Side-chain swaps in a nanobody against a Vibrio HPt domain-containing protein

The target, from a Vibrio HPt domain-containing protein: MMPENERLVIQQETHYFIQELCDGDVDDALGLIEELSVHANTLIRDSDSKSHLDSAIHKISGSCGVMGFDTLAATLKHLQRNASSSSLIAEQFNTMLARYISLIKSEY

The starting binder, a 116-residue nanobody: QLQLVESGGGLVQAGGSMRLSCAASGSTPARIWGWHRQAPGKQRELVAAILKSNTDYDDSVKGRFTISRDNTKNTVYLQMNSLKVEDTAVYYCARSYDILSSDGYWGQGTQVTVSS

Modelled complex:
Amino acid sequence: MMPENERLVIQQETHYFIQELCDGDVDDALGLIEELSVHANTLIRDSDSKSHLDSAIHKISGSCGVMGFDTLAATLKHLQRNASSSSLIAEQFNTMLARYISLIKSEY
Amino acid sequence: QLQLVESGGGLVQAGGSMRLSCAASGSTPARIWGWHRQAPGKQRELVAAILKSNTDYDDSVKGRFTISRDNTKNTVYLQMNSLKVEDTAVYYCARSYDILSSDGYWGQGTQVTVSS
């Protein structure tokens, strides 16, 4: 279960992403987030060393940040600092990203 | 078809400043501008990105580099201050839907060399 304050922040980030960054275009917003999902999972899956995984997390966090998904970006950096496995990082990334997607599909 | 042309690179002493420009000709629905750099023997890495009003920076340049855009000139800029020798690289601008993918539009690059 997600803490209540984190859920509120994710809702605010999703609203900003759709309304301010995507000009209210839900289909455009879903397209951007789907591209993020596909490419991020490919980068994580293809990481075959700590160095490559660190590089992947750096890129993914940057993409999340420019899209305003600051909570997701921070989670990835936290997992990186804790030397988390690529499988745990992918699981957490996909779980959190699904929350953004669910909000877009249910509330917009 | 979109074409991107970088300019403004060159030689600069450590501690100095430099402004890169990237002008786009043509149009694209791709909405993200990015500056990337590649030092010899290194992977190309994202330096800064801008989507509408929202920006993100690599930690190594945060506070020193500023990305900005001028929509009337279809141009993106990278203002680089307090330059270090490790900033030496070929700098590329890019326009894409996703800054993780190499499938976007890329310029041919401009060399930045920071001397001690």

The site was mostly helical. It combined a nonpolar patch (target L21, L32, L36, V66 and M67), small residues that left the backbone accessible (G62, S63 and G65), and several acids (E20, D23, D28 and E35). The nanobody approached it with all three binding loops, CDR1, CDR2 and CDR3. Numbering runs sequentially along each chain, without an antibody scheme. All complexes were modeled and all binding outcomes predicted from them, with nothing measured.

The first design carried R31Y, A49M and D58Q, and its predicted binding was far weaker than that of the start. Binder R31 had formed salt bridges with target D23 and D28 and a hydrogen bond to the L21 backbone. Binder A49 had rested on target V66, and binder D58 had hydrogen-bonded to target H58. The variant could not be placed reliably. Tyrosine cannot replace arginine's charge, a plausible cost, though any of the swaps could have contributed.

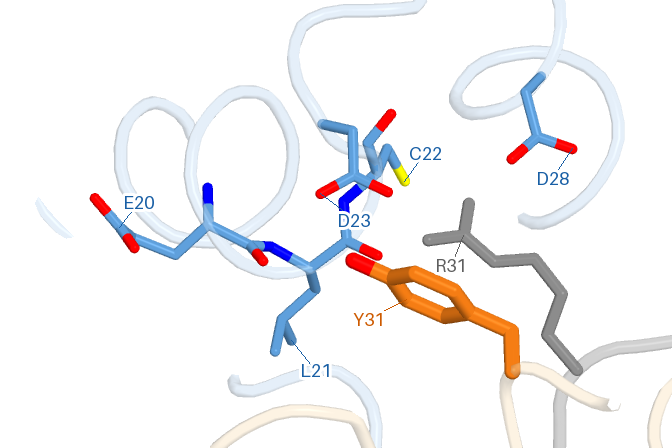
R31Y, overlaid on the earlier pose, with the old side chain in gray, the new in orange and target residues including L21, D23 and D28 in blue. Only one of the repeated predictions is pictured each time, with dashes for its possible hydrogen bonds; a bond that most other predictions lack is treated as absent in the text.

With N54T and S101Y, the design came out far behind the start in the prediction. Binder N54 had lain against target L21 and hydrogen-bonded to the backbone of G65 and V66, while binder S101 had touched target H39. No dependable complex emerged, but threonine, shorter and branched, may have been unable to reach the same backbone groups.

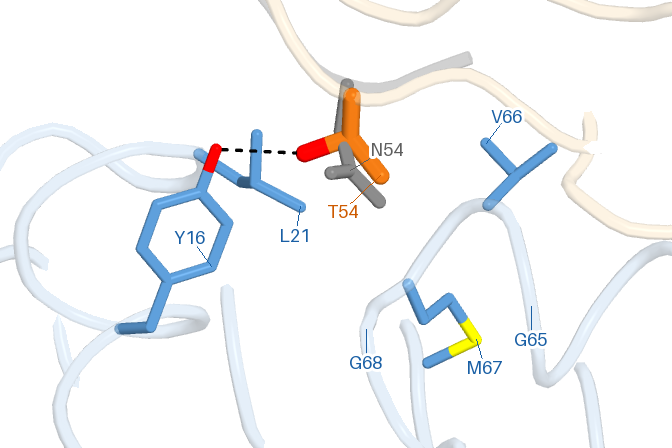
N54T beside target L21, G65 and V66.

Combining I50F, L51F and K52N greatly reduced predicted binding relative to the start. Binder I50 had only grazed target V66, but binder L51 had sat against target L21 and M67, and binder K52 had bonded to target D23 and the E20 backbone. The new pose was uncertain. Added bulk in CDR2 and the loss of a salt bridge were both possible causes.

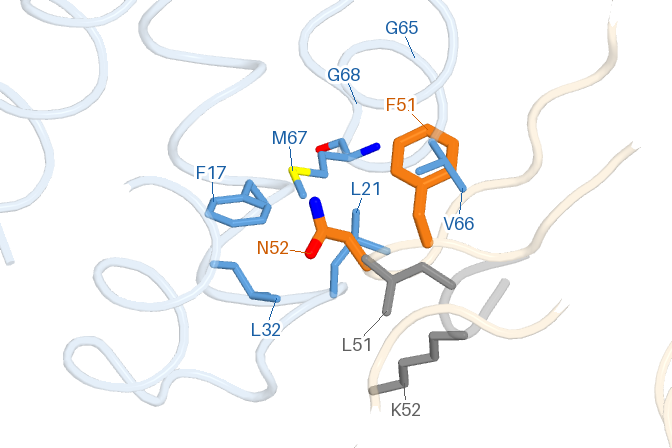
L51F and K52N, overlaid on the earlier pose, near target L21, V66 and M67.

The swaps D56Y, Y97R and I99P increased predicted affinity, making this the best design so far. In CDR2, Y56 kept the aspartate's contacts with target G62 and V66 and added a hydrogen bond to target H58. In CDR3, where Y97 had hardly reached target L32, R97 lay along target G31, L32 and E35. Binder P99 stayed on target S63 but gave up G62, and binder R31 gained a hydrogen bond to the target C22 backbone. Removing an acid and adding a base may have suited this acidic site, although no single swap could be credited. All three were carried forward.

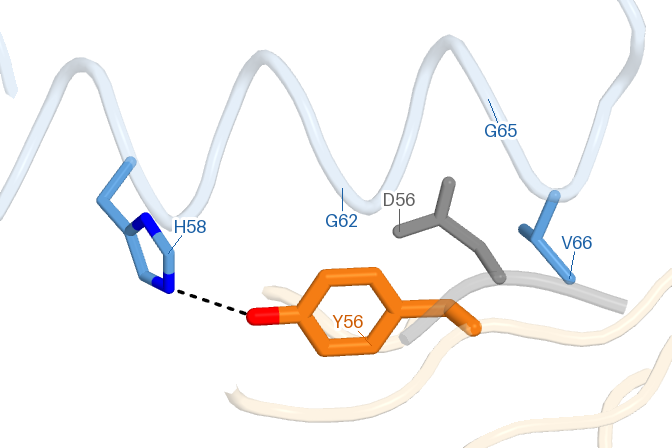
D56Y beside target H58, G62 and V66.

Adding S53M and Y56S left predicted binding about unchanged, and neither was kept. Binder M53 lost the serine's hydrogen bond to target Y16. Binder S56 still touched target G62 and V66, bonding to the G62 backbone instead of H58, and binder R97 gained a salt bridge with target E35. Unless gains and losses cancelled, the aromatic ring at binder position 56 seemed dispensable.

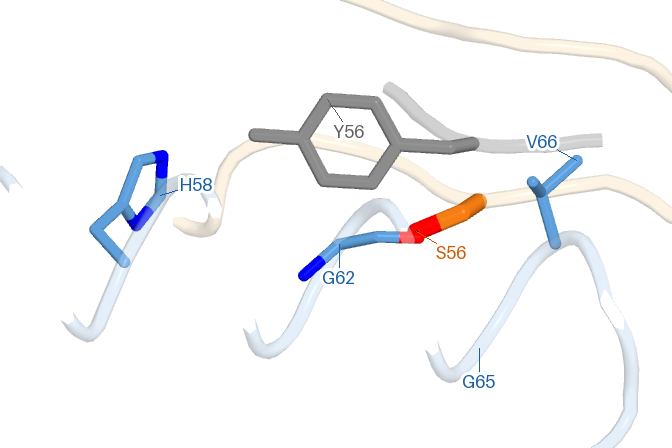
Y56S beside target H58, G62 and V66.

The design with K52Y and N54Y was a much poorer predicted binder than the best design so far, and it had no trustworthy pose. Binder K52 had paired with target D23, and binder N54 had hydrogen-bonded to target Y16 and the V66 backbone. Two large rings probably could not reproduce that close polar fit in CDR2.

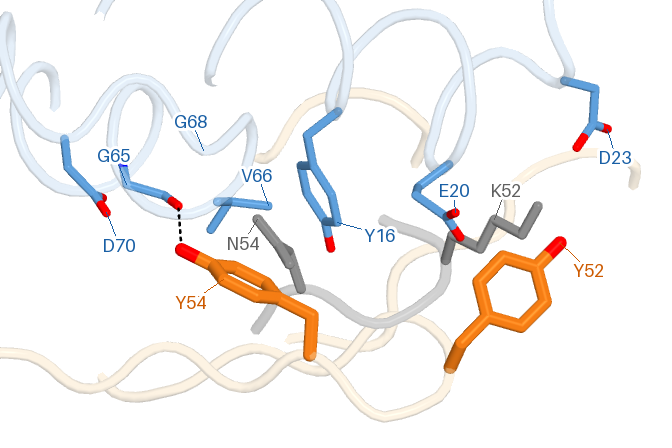
K52Y and N54Y near target Y16, D23 and V66.

Predicted affinity decreased sharply with I32N and D98T. In CDR1, I32 had leaned on target L32, and in CDR3, D98 had touched target E35 and hydrogen-bonded to H39. The variant's placement was too uncertain to read. Putting a polar amide against a leucine may have been costly, but that effect could not be separated from the threonine's.

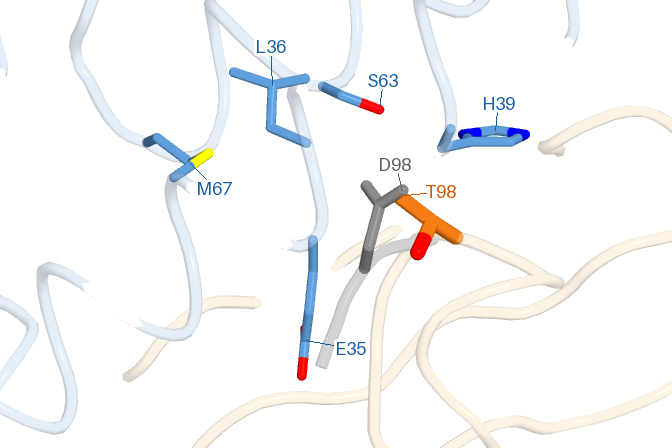
D98T near target E35, L36 and H39.

The pair R31G and L51V came out behind in the prediction. Glycine stripped CDR1 of its salt bridges to target D23 and D28 and its hydrogen bonds to the L21 and C22 backbone. Binder V51 still met target L21 but no longer reached M67, and binder K52 and N54 also lost their packing on target L21. Both swaps shortened side chains, and new contacts elsewhere with target V66 apparently did not compensate.

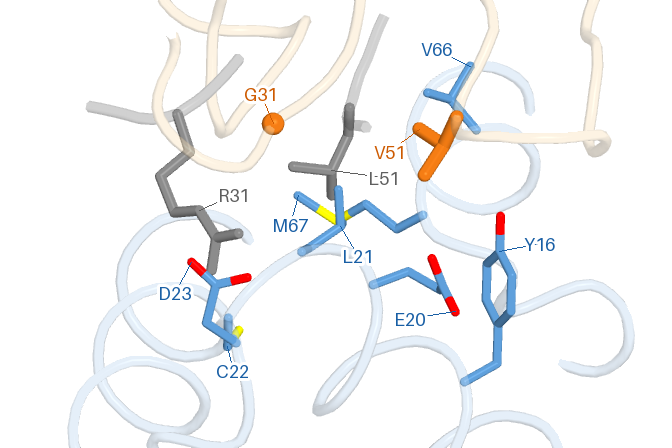
R31G and L51V near target L21, D23 and M67.

With I50P and R97S, predicted binding was far weaker, and no reliable complex was obtained. Binder I50 had scarcely met the target, so any harm from proline probably came through the shape of CDR2, since proline restricts the backbone and lacks an amide hydrogen. Serine was presumably too short to follow binder R97 along target G31, L32 and E35.

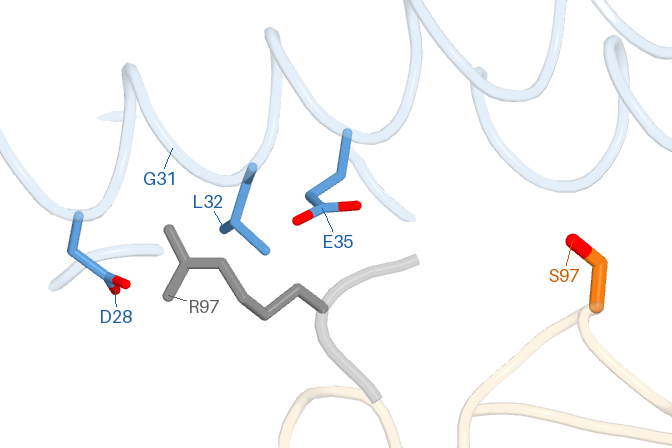
R97S, overlaid on the earlier pose, near target G31, L32 and E35.

Introducing K52R and S101K gave a poorer predicted binder. In CDR2, R52 preserved the lysine's salt bridge with target D23, its hydrogen bond to the E20 backbone and its contact with L21. In CDR3, K101 touched target H39 as serine had. The contacts did not explain the decline, but extra positive charge was evidently no guarantee of improvement.

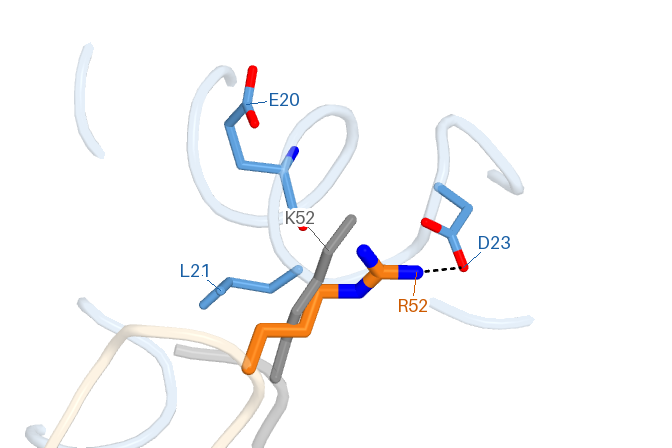
K52R beside target E20, L21 and D23.

Predicted binding was greatly reduced by S53T and N54D. Both binder positions lost their hydrogen bonds to target Y16. Binder D54 still lay against target L21 and V66, but its backbone partner shifted from V66 to G68. Aspartate has nearly the shape of asparagine, yet its charged side chain cannot donate a hydrogen bond, which may have made it a poor match for backbone carbonyls amid nonpolar residues.

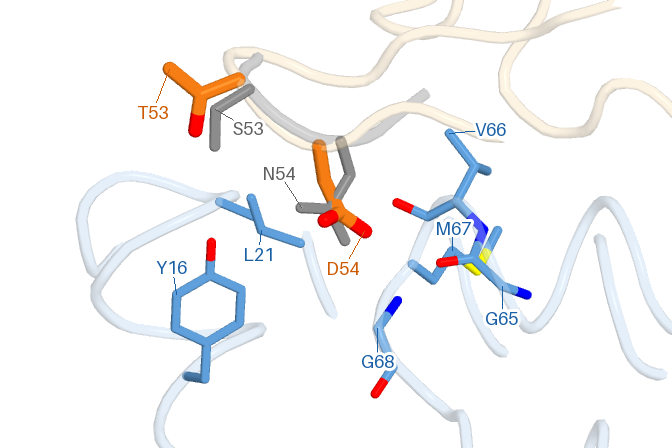
S53T and N54D near target Y16, V66 and G68.

The design bearing N54L and Y56H fell far behind in the prediction and lacked a credible pose. Leucine is close to asparagine in size but could not make binder N54's hydrogen bonds to target Y16 and V66. Histidine might have disturbed binder Y56's bond to target H58, though the earlier tolerance of serine there made N54L the likelier cause.

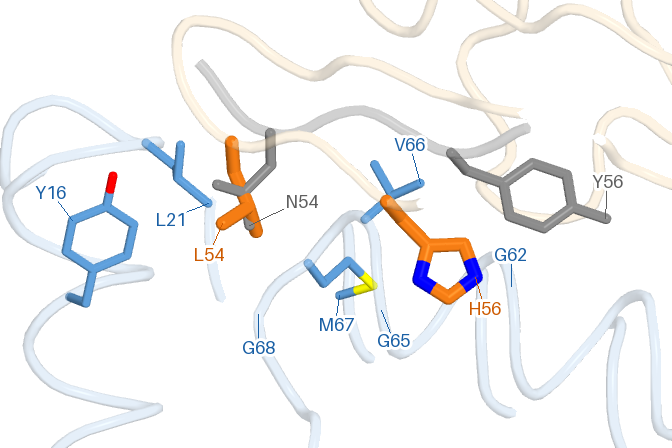
N54L and Y56H near target Y16, G62 and V66.

Together, L51F and N54V caused a large decrease in predicted affinity. Binder F51 touched target L21 but, despite its size, lost M67. Binder V54 merely brushed target V66, with none of the asparagine's hydrogen bonds. Making this part of CDR2 more hydrophobic seemed a poor substitute for matching the target's shape and backbone.

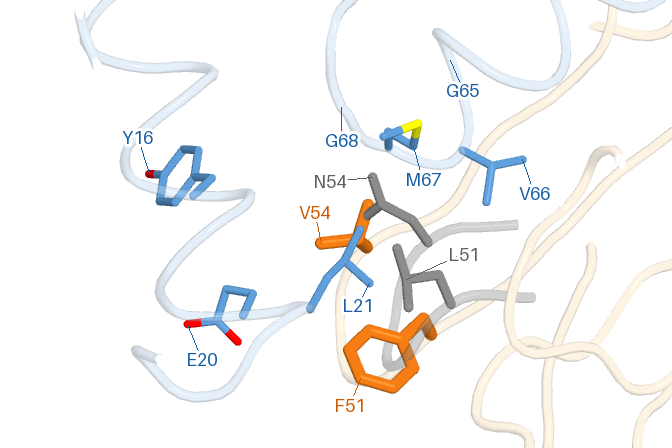
L51F and N54V near target L21, V66 and M67.

After S53V and D103S, predicted binding was much the same, and the best design so far stood. Binder V53 gave up the hydrogen bond to target Y16, as methionine had, again suggesting that this bond mattered little. Position 103 in CDR3 had no lasting contact with the target as either residue.

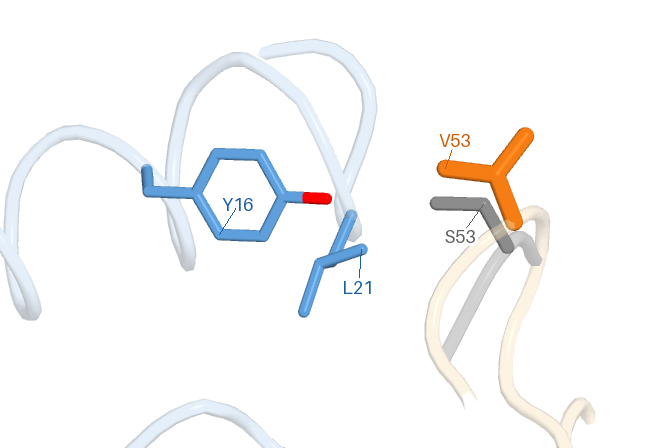
S53V beside target Y16 and L21.

With T55A and D98L, predicted binding was far stronger, and both swaps entered the best design so far. Binder D98 had hydrogen-bonded to target H39 but also sat against E35, another acid. Binder L98 instead nestled among target L32, E35, L36 and M67. Replacing a like charge with nonpolar packing was the most direct explanation, although T55A, which removed a faint contact with target V66, could have helped indirectly. Elsewhere, binder framework residue L46 gained contacts with target H58 and G62, while binder R31 lost its links to target C22 and D23.

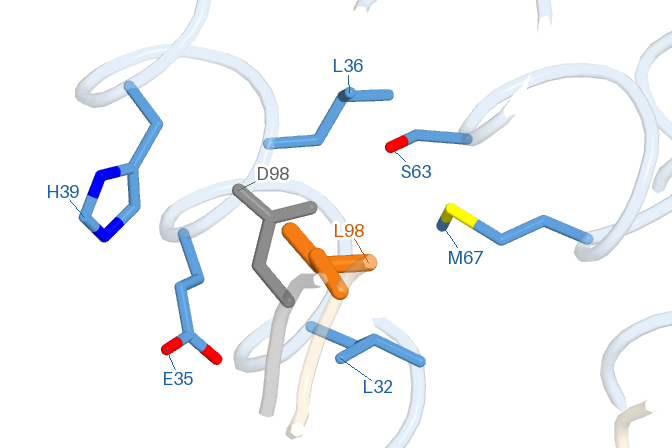
D98L among target L32, E35, L36 and M67.

Against that new background, L51Y and S53L made a much poorer predicted binder. In CDR2, Y51 stayed on target L21 and even added a hydrogen bond to its backbone, while L53 lost the serine's marginal contact with target Y16. These contacts did not account for so large a drop, though the designs with phenylalanine at binder position 51 had also fared badly.

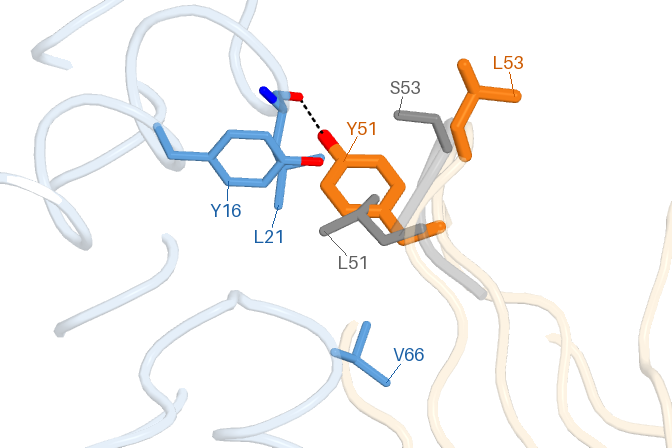
L51Y and S53L near target Y16, L21 and V66.

The combination S53I, N54S and L100F sharply reduced predicted binding. Binder I53 only skimmed the target, and binder S54 kept the hydrogen bond to the target V66 backbone but lost G65 and Y16. In CDR3, L100 had fitted among target H39, K59, I60 and S63, with its backbone bonded to S63, whereas F100 touched only target H58 and K59. Binder L98 also traded target M67 for H39. The ring may not have fitted where leucine had, compounding the loss in CDR2.

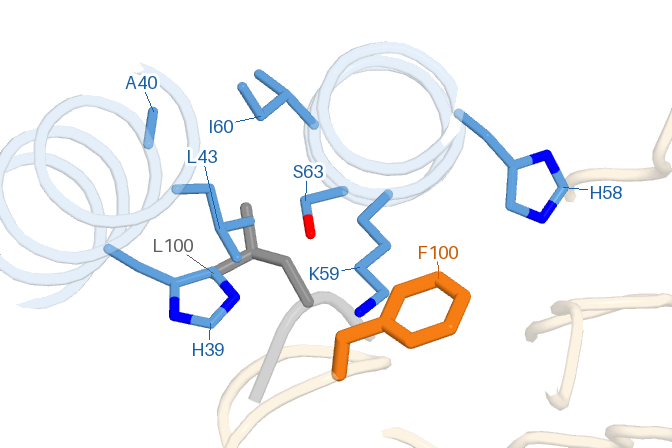
L100F near target H39, H58, K59, I60 and S63.

The design with S96T and S102D came out ahead in the prediction and became the best design so far. Neither CDR3 position made a persistent contact with the target before or after, so the contacts offered no explanation. An effect on the loop's shape was possible but unproven.

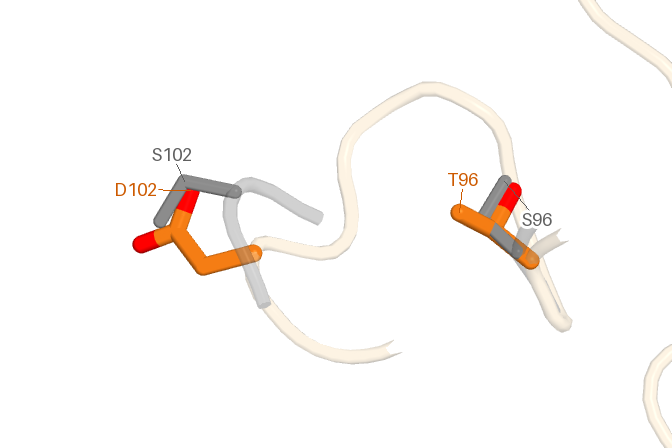
S96T and S102D, with no target residue near enough to be drawn.

Swapping in I32Q and L98F made predicted binding far weaker. Binder I32 had by now been resting on target V66, and glutamine lost that contact. Binder F98 retained target L32, E35 and M67 but not L36. Both swaps plausibly loosened the fit to the nonpolar patch, and neither was kept.

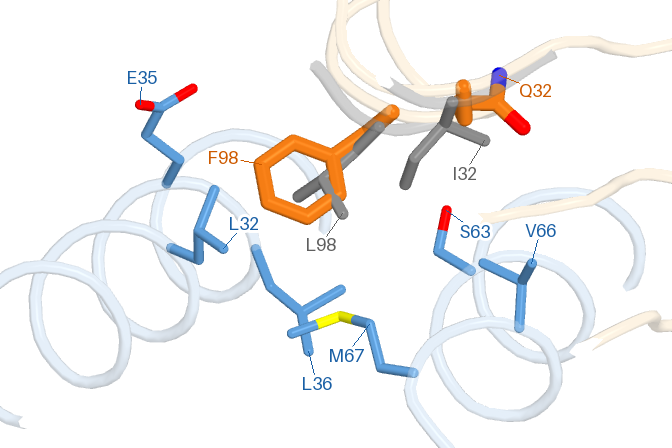
I32Q and L98F near target L32, L36, V66 and M67.

The best design overall carried T55A, D56Y, S96T, Y97R, D98L, I99P and S102D. It was a far better predicted binder than the start, and its interface was modeled with confidence.

Its sequence: QLQLVESGGGLVQAGGSMRLSCAASGSTPARIWGWHRQAPGKQRELVAAILKSNAYYDDSVKGRFTISRDNTKNTVYLQMNSLKVEDTAVYYCARTRLPLSDDGYWGQGTQVTVSS

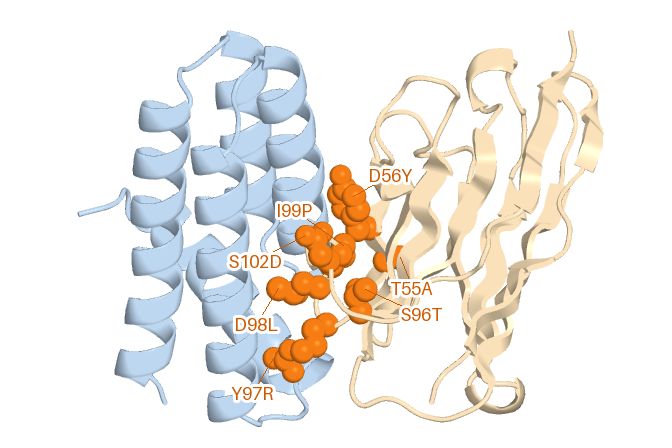
The whole final complex, with the target in pale blue, the binder in pale orange and side chains that differ from the start as orange spheres.

The predictions favored a binder that laid aliphatic side chains on the target's nonpolar surfaces: L98 against target L32, L36 and M67, L100 among target H39, K59 and I60, L51 on target L21, and I32 on target V66. Around these, they favored specific polar partners, with binder N54 bonding to the target backbone at G65 and V66, and binder R31, K52 and R97 facing target D28, D23 and E35, respectively. Binder positions 53 and 56 appeared more forgiving, and CDR3 residues outside the interface could still matter.

Because the swaps came in groups, the warnings rest on patterns. Every design that replaced binder N54 fell far behind in the prediction. The predictions also disfavored designs with aromatic rings at binder positions 51, 98 or 100, a polar amide at 32, or replacements for R31, I50 or K52, and they suggested keeping an acid at 98 away from target E35.